Substitutions in a nanobody modelled against a Variovorax transporter

The target was a transporter from Variovorax, possibly a single domain of it, with this sequence: MNPDIQLRHDVFAQLNWDPAVNACDVDVCVENGVVTLRGEVADEAQRQAAERAARRTEGLTTLQNRLIVRDSAGLHTLTQRTA

Starting nanobody (VHH), numbered sequentially along the chain: QVQLQESGGGLVQAGGSLRLSCAASGTISSLSPMGWYRQAPGKERELVAGITSFGGTNYADSVKGRFTISRDNAKNTVYLQMNSLKPEDTAVYYCAVHFFSSYTGRPEDEYWGQGTQVTVSS

Computed backbone of the complex, before any changes:
Amino acid sequence: MNPDIQLRHDVFAQLNWDPAVNACDVDVCVENGVVTLRGEVADEAQRQAAERAARRTEGLTTLQNRLIVRDSAGLHTLTQRTA
Amino acid sequence: QVQLQESGGGLVQAGGSLRLSCAASGTISSLSPMGWYRQAPGKERELVAGITSFGGTNYADSVKGRFTISRDNAKNTVYLQMNSLKPEDTAVYYCAVHFFSSYTGRPEDEYWGQGTQVTVSS
């Protein structure tokens, strides 16, 4: 059994079991024991809640929170566009 | 196919204890996350306790300190020890197993037991 796969499943379980977390657009990557949260959440409260839920996972040692917050009104309404 | 068999429910006086068991059979791996849920009449189903493949646990605030989840991987069985029971713990208790594919993270591979009634009298 690959421990990275088990850790990924366990992190997903913790995210889904926490009612404060909407994990719908959250991706979990695990490589050599390093857990990375990627994807999007609605606000900073969700970003922090996802990190707290993931850190409850037994066996987790290294976590990188790379979640992007969609609800920053001034954040990316202007990311582009230079035609 | 996965089959879950729950046992241990019943009627108990407030302050008493019960131990629920959930034995899993079929193609289920003992390394899958498993959980206990409950649903009282007129209420939505809620997580009571979960246990991960590496043994991490998650408890609802309302049961923390009173309930303990554990698993026996050799038997593919999960237990819920319920102490200091209160009338508000009265519900049908369901066992579930959760396959979270590393490819999708979708709950399509959830399997549920039939439920066991727990009734706590005052």
């Amino acid at each position: 059994m690959n421990p990275d796969i088990q850790l990924r499943h366990d992190v997903f379980a913790q995210l889904n079991w926490d009612p404060a977390v909407n994990a719908c657009d959250v991706d979990v990557c695990v490589e050599n024991g390093v857990v990375t949260l990627r994807g999007e959440v609605a606000d900073e409260a969700q970003r922090q809640a996802a990190e707290r839920a993931a850190r409850r996972t037994e066996g987790l040692t290294t976590l990188q929170n790379r979640l992007i917050v969609r609800d920053s009104a001034g954040l990316h309404t202007l990311t582009q566009r230079t035609a | 196919q996965v089959q879950l068999q729950e046992s241990g429910g019943g009627l108990v006086q407030a302050g008493g204890s019960l131990r629920l068991s959930c034995a899993a059979s079929g193609t289920i791996s003992s390394l899958s996350p498993m959980g206990w849920y409950r649903q009282a009449p007129g209420k939505e189903r809620e997580l009571v306790a979960g246990i991960t493949s590496f043994g991490g646990t998650n408890y609802a605030d309302s049961v923390k300190g009173r309930f303990t989840i554990s698993r026996d991987n050799a038997k593919n069985t999960v237990y819920l020890q319920m102490n200091s029971l209160k009338p508000e713990d009265t519900a049908v208790y369901y066992c579930a197993v959760h396959f979270f594919s590393s490819y999708t993270g979708r709950p399509e591979d959830e399997y549920w037991g039939q439920g066991t009634q727990v009734t706590v009298s005052s």

All structures and outcomes here were computed by structure prediction, and none was measured in an experiment.

Round 1 changed L to F at position 31, in CDR1, and predicted binding was improved. L31 had rested against target M1 and Q6, whereas F31 kept only Q6. Elsewhere, binder R106 gained packing on target F12 and hydrogen bonds to the backbone of C24 and V26. The benefit may therefore have come from a better seating of CDR3 rather than from the new ring itself. This variant became the reference, the design against which the next substitution was compared.

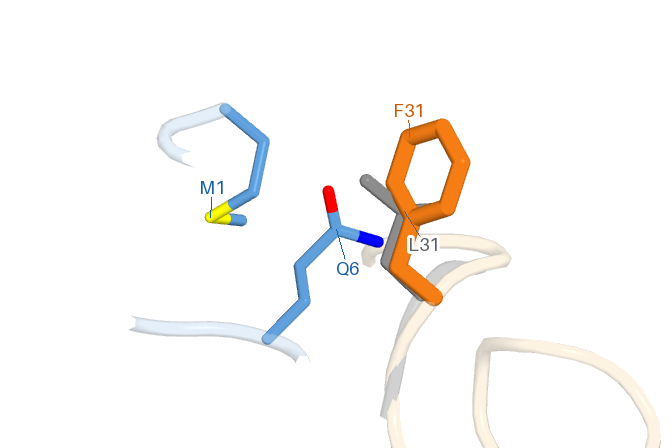
L to F at position 31 beside target M1 and Q6, with the old side chain gray, the new one orange and target residues blue. Here and below, any dashes link polar atoms that lie close in one sampled model; the text goes by what most predictions agree on, which may be fewer bonds.

Round 2, N to R at position 58 in CDR2, gave weaker predicted binding. N58 had hydrogen-bonded to target Q14 and lain against W17. The arginine kept W17 and formed a salt bridge with D18, but gave up Q14 and brought its positive charge close to target R56. Binder S101 and S102 gained backbone bonds to target R8, while R106 lost F12 and V26. Repulsion and the disturbed CDR3 contacts may have outweighed the salt bridge. The reference was kept.

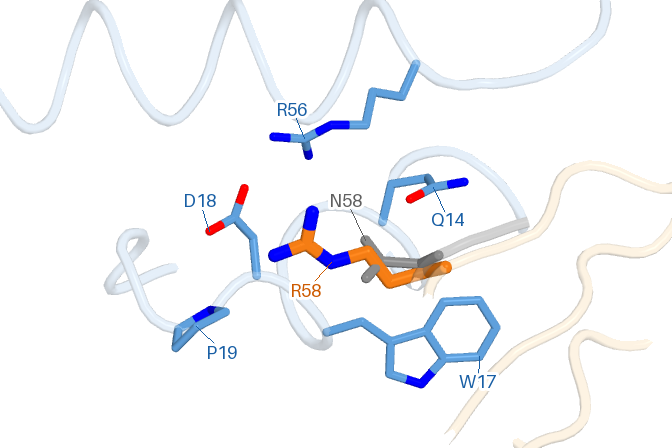
N to R at position 58, with target Q14, W17, D18, P19 and R56.

In round 3, G to T at position 50 in CDR2 greatly reduced predicted binding. The glycine had only grazed target W17, and the variant could not be placed reliably on the target. A branched side chain probably filled space needed by the large tryptophan ring, so G50 stayed.

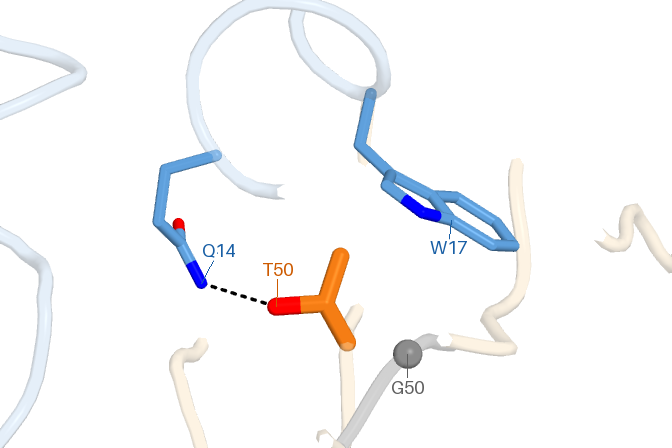
G to T at position 50, near target Q14 and W17.

Round 4 replaced T with S at position 52, also in CDR2, and predicted binding was much weaker. T52 had packed against target D10, Q14 and W17; with serine, no dependable complex emerged. Serine retains the hydroxyl but lacks the methyl group, suggesting that the fuller shape of threonine mattered against this helix. T52 was retained.

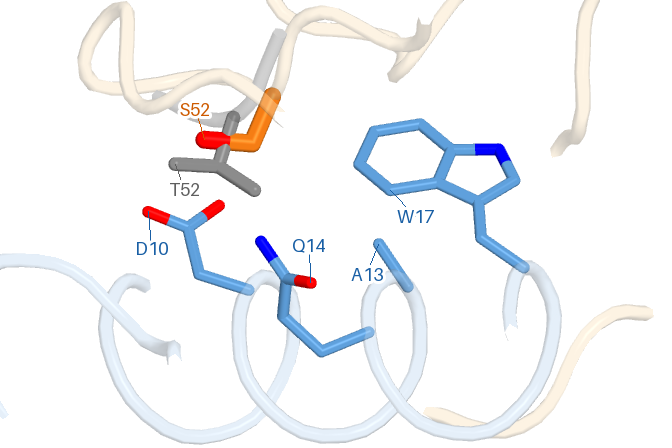
T to S at position 52, with target D10, A13, Q14 and W17.

With G to S at position 56 in CDR2, round 5 produced stronger predicted binding. The glycine had scarcely reached target Q14 and E58, whereas serine hydrogen-bonded to Q14 and packed against target T57 and E58. A small polar group appeared to suit this gap between the helix and a neighboring loop. In CDR3, S101 and Y103 gained backbone bonds to target H9 and R8, respectively, although P107 left F12. The variant became the reference.

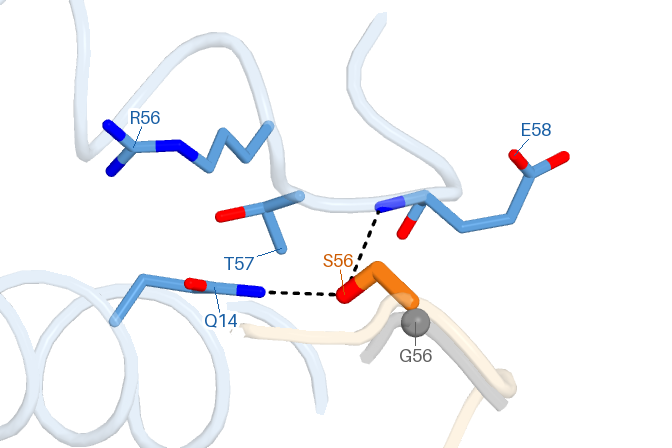
G to S at position 56, with target Q14, R56, T57 and E58.

Round 6 changed S to H at position 56, and predicted binding fell sharply. In place of the complex in which serine bonded to target Q14, the prediction gave only an uncertain arrangement. The rigid imidazole ring may have been too large for the gap. Serine remained in the reference.

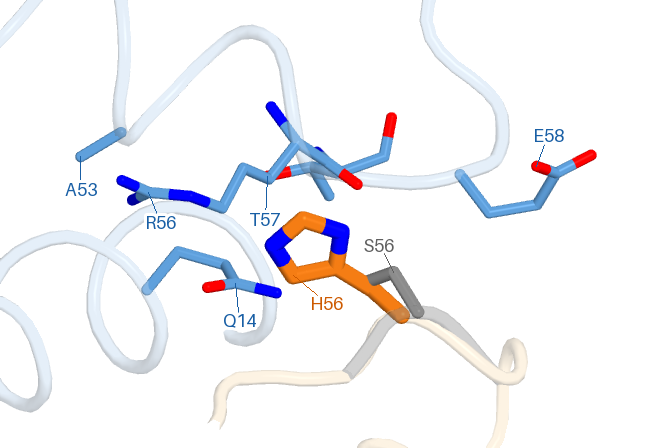
S to H at position 56, laid onto the earlier design's pose, with target Q14, A53, R56, T57 and E58.

Predicted binding was improved in round 7, which changed N to A at position 58. Alanine gave up the hydrogen bond to target Q14 but still touched W17. Binder F31 gained target I5 and H9, and P33 moved from A13 to H9, while Y37 lost its bond to W17 and T52 its packing on Q14. The asparagine bond was thus dispensable, and a small neutral side chain may have let the binder settle differently along the helix. A58 was carried forward.

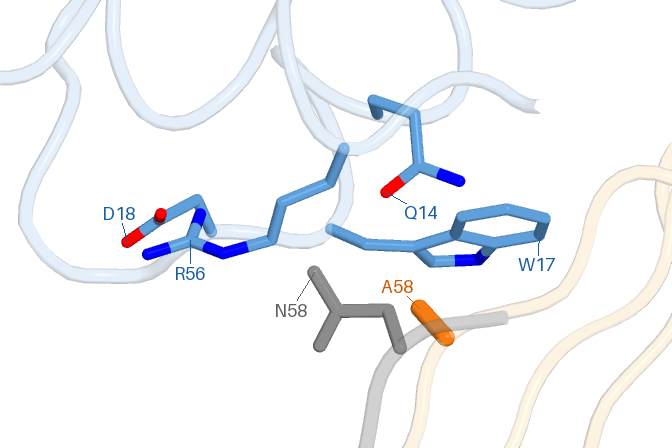
N to A at position 58, with target Q14, W17, D18 and R56.

Round 8, S to I at position 53 in CDR2, left predicted binding far weaker. The serine had no consistent target contact in the reference. Isoleucine merely brushed target Q6, and binder F31 lost its packing on I5. These small changes did not explain so large a decline, although the branched side chain might have altered the shape of the loop. S53 was kept.

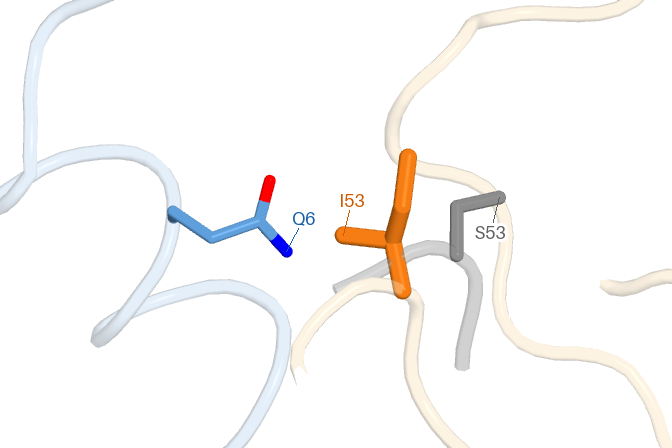
S to I at position 53, beside target Q6.

In round 9, R to Y at position 106 in CDR3 caused a large drop in predicted binding. R106 had hydrogen-bonded to the backbone of target A23, C24 and V26, and the tyrosine variant had no reliable placement. Arginine offers several donors on a long, flexible arm, well suited to exposed backbone carbonyls, and a tyrosine hydroxyl presumably could not replace them. The reference retained R106.

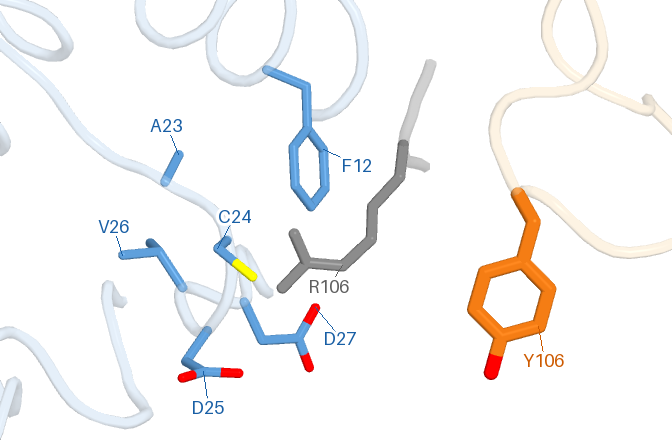
R to Y at position 106, laid onto the earlier design's pose, with target F12 and A23 through D27.

Round 10 changed S to R at position 56 and made predicted binding much weaker. In the current reference, serine packed against target D10 and bonded to Q14; with arginine, the complex could not be modelled with confidence. Despite the nearby acidic D10 and E58 of the target, a positive charge did not help, and as with histidine, size was the likely obstacle. The substitution was dropped.

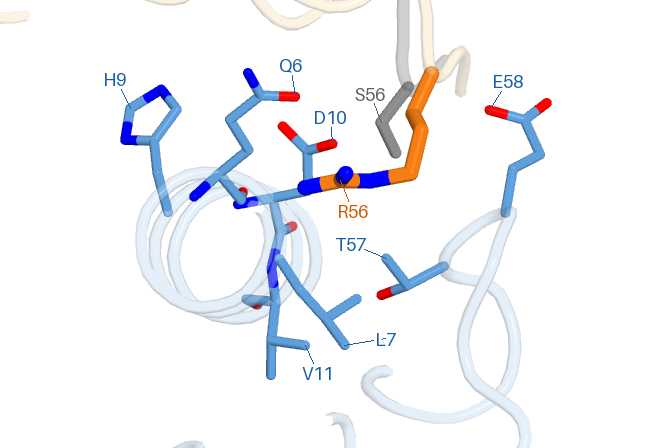
S to R at position 56, laid onto the earlier design's pose, with target Q6, L7, H9, D10, V11, T57 and E58.

Round 11 combined P to T at position 33 in CDR1 with S to N at position 56, and predicted binding was stronger. Proline had packed on target H9 and W17, and threonine kept only W17. N56 preserved the serine's contacts, added hydrogen bonds to target D10 and the E58 backbone, and packed against target T57 and E58. Its compact amide, able both to donate and to accept, plausibly suited this polar gap. Binder S32 also gained a backbone bond to target H9, and P107 met N16. Neither substitution could be credited alone, and both entered the reference.

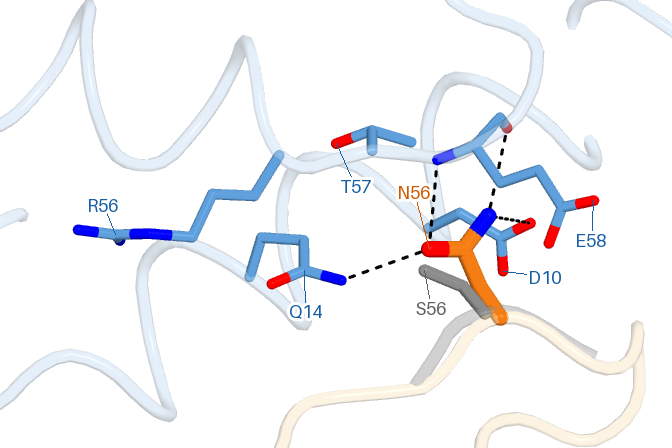
S to N at position 56, with target D10, Q14, R56, T57 and E58.

Round 12 paired T to S at position 33 with G to S at position 105 in CDR3, and predicted binding was greatly reduced. Position 33 still touched target W17. G105 had only skimmed target R8 and F12, whereas S105 packed on F12. Binder R106 lost F12, F100 lost A13, and a backbone bond to target R8 passed from Y103 to S102. This suggested a rearranged CDR3, but the two effects could not be separated. Neither substitution was kept.

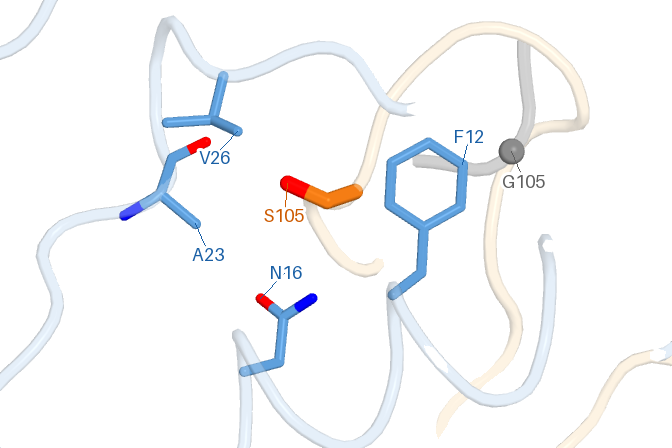
G to S at position 105, with the old binder laid onto the new pose and target F12, N16, A23 and V26 drawn.

In round 13, G to E at position 50 gave far weaker predicted binding. Where glycine had lightly touched target W17, glutamate left the binder without a credible docking position. Together with the threonine result, this suggested little room beside the tryptophan, and burying a charge could have added to the cost. G50 again stayed.

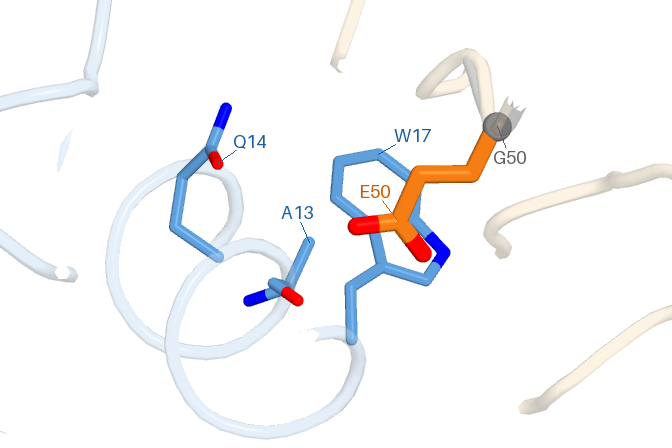
G to E at position 50, laid onto the earlier design's pose, with target A13, Q14 and W17.

Predicted binding dropped steeply in round 14, with F to W at position 100 in CDR3. F100 had nestled among target H9, F12, A13 and N16, but tryptophan reached only H9 and N16. Binder R106 lost F12 and P107 lost N16, although S102 gained a backbone bond to target R8. The larger ring apparently could not sit as closely against the nonpolar F12 and A13. Phenylalanine was retained.

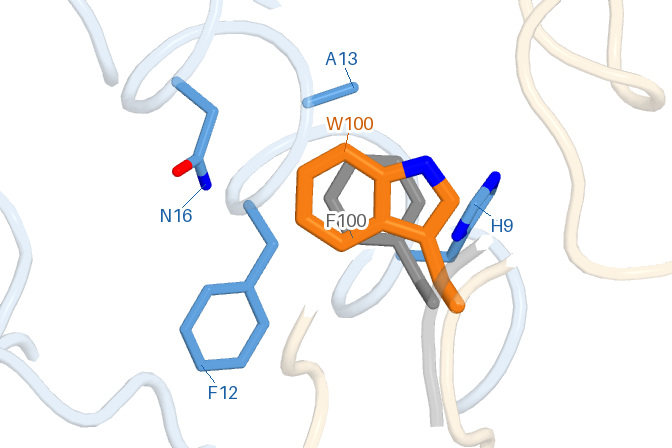
F to W at position 100, with target H9, F12, A13 and N16.

Round 15 changed F to K at position 54 in CDR2, and predicted binding was reduced by a wide margin. The ring had covered target M1, Q6, H9 and D10, while lysine touched only Q6 and made no salt bridge with D10. Binder N56 also lost its bond to target Q14. A broad, flat side chain seemed to serve this end of the helix better than a flexible charged one, and F54 remained.

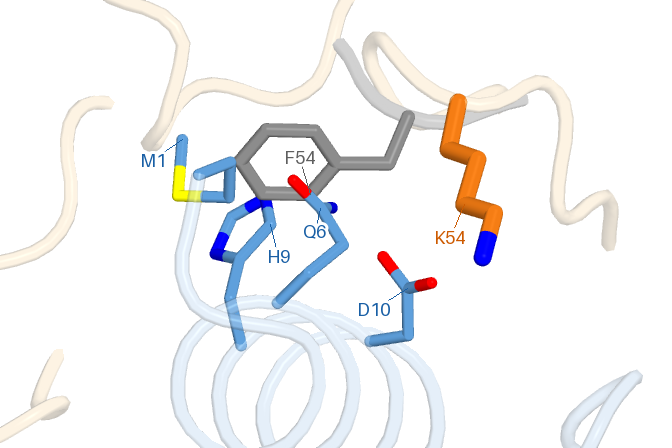
F to K at position 54, with target M1, Q6, H9 and D10.

Round 16, T to P at position 52, also greatly weakened predicted binding. T52 had packed against target H9, D10 and W17 and hydrogen-bonded to D10; the proline variant yielded no trustworthy complex. Proline removes the hydroxyl and constrains the backbone. Since serine had also fared poorly, the site probably needed threonine's shape as well as its polarity. The reference stood.

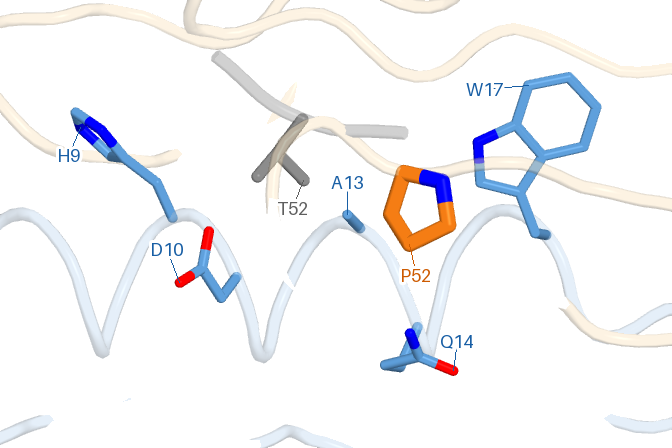
T to P at position 52, with target H9, D10, A13, Q14 and W17.

In round 17, G to F at position 105 resulted in much weaker predicted binding. Glycine had lain loosely near target R8 and F12, whereas the ring packed on N16. Binder Y103 gained packing on target R8, but both Y103 and T104 lost their backbone bonds to it, and R106 lost F12. As that F12 contact had also disappeared in the variant containing S105, glycine may have permitted the loop shape that positioned these neighbors. G105 was kept.

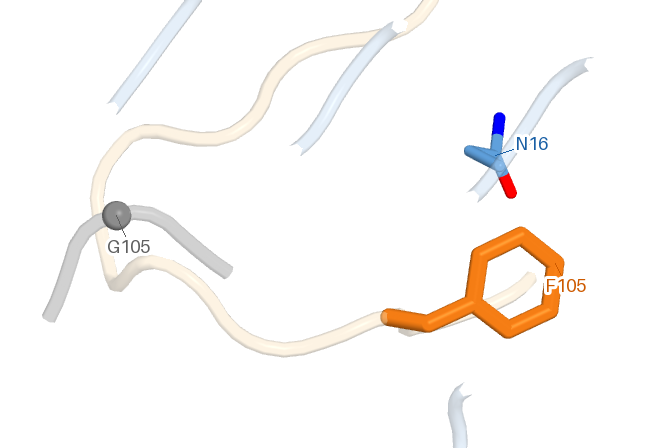
G to F at position 105, with the old binder laid onto the new pose and target N16 drawn.

Round 18 changed Y to I at position 103 in CDR3, and predicted binding was essentially unchanged. Both residues bonded to target R8 through their own backbone, which probably explained why the side chain mattered little. The reference kept Y103.

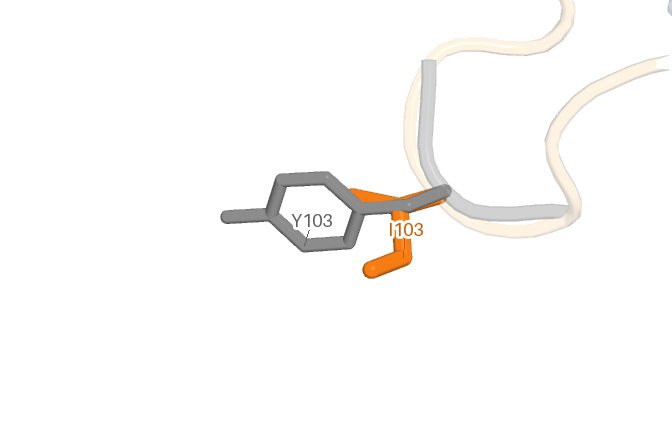
Y to I at position 103, with no target residue close enough to be drawn.

The best design was the reference established in round 11, which had a confidently modelled interface and far stronger predicted binding than the start. It differed by L to F at position 31, P to T at position 33, G to N at position 56 and N to A at position 58.

Final sequence: QVQLQESGGGLVQAGGSLRLSCAASGTISSFSTMGWYRQAPGKERELVAGITSFGNTAYADSVKGRFTISRDNAKNTVYLQMNSLKPEDTAVYYCAVHFFSSYTGRPEDEYWGQGTQVTVSS

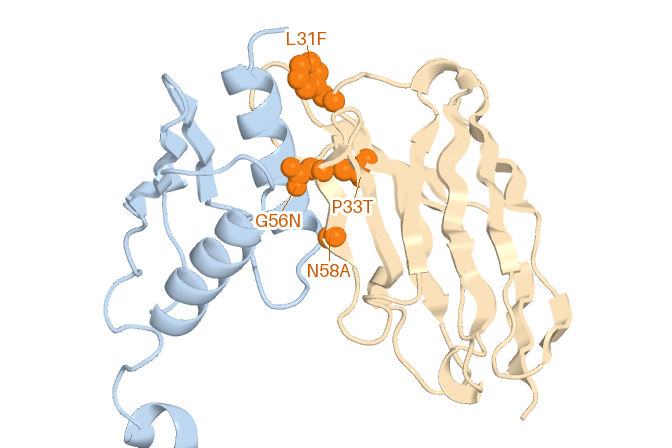
The final complex, with the target pale blue, the binder pale orange and side chains that differ from the start as orange spheres.

Overall, the predictions favored a binder that covered the target helix from I5 to W17 with closely fitted side chains. Phenylalanines at binder positions 31 and 54 covered the end around target M1 and H9, and F100 fitted against F12 and A13. Target W17 was met by binder T33, L47, T52 and A58, with glycine at position 50 apparently leaving it room. The favored polar residues were threonine at 52 for target D10, a compact serine or asparagine at 56 for Q14, and arginine at 106 for the backbone of A23, C24 and V26. Binder Y103 and T104 held target R8 through their backbone, and position 103 tolerated isoleucine.

The predictions disfavored enlarging G50 or G105, replacing T52 or R106, and placing histidine or arginine at 56, arginine at 58, isoleucine at 53, lysine at 54 or tryptophan at 100. Added positive charge near the target's acidic residues brought no predicted benefit at any position where it was tried.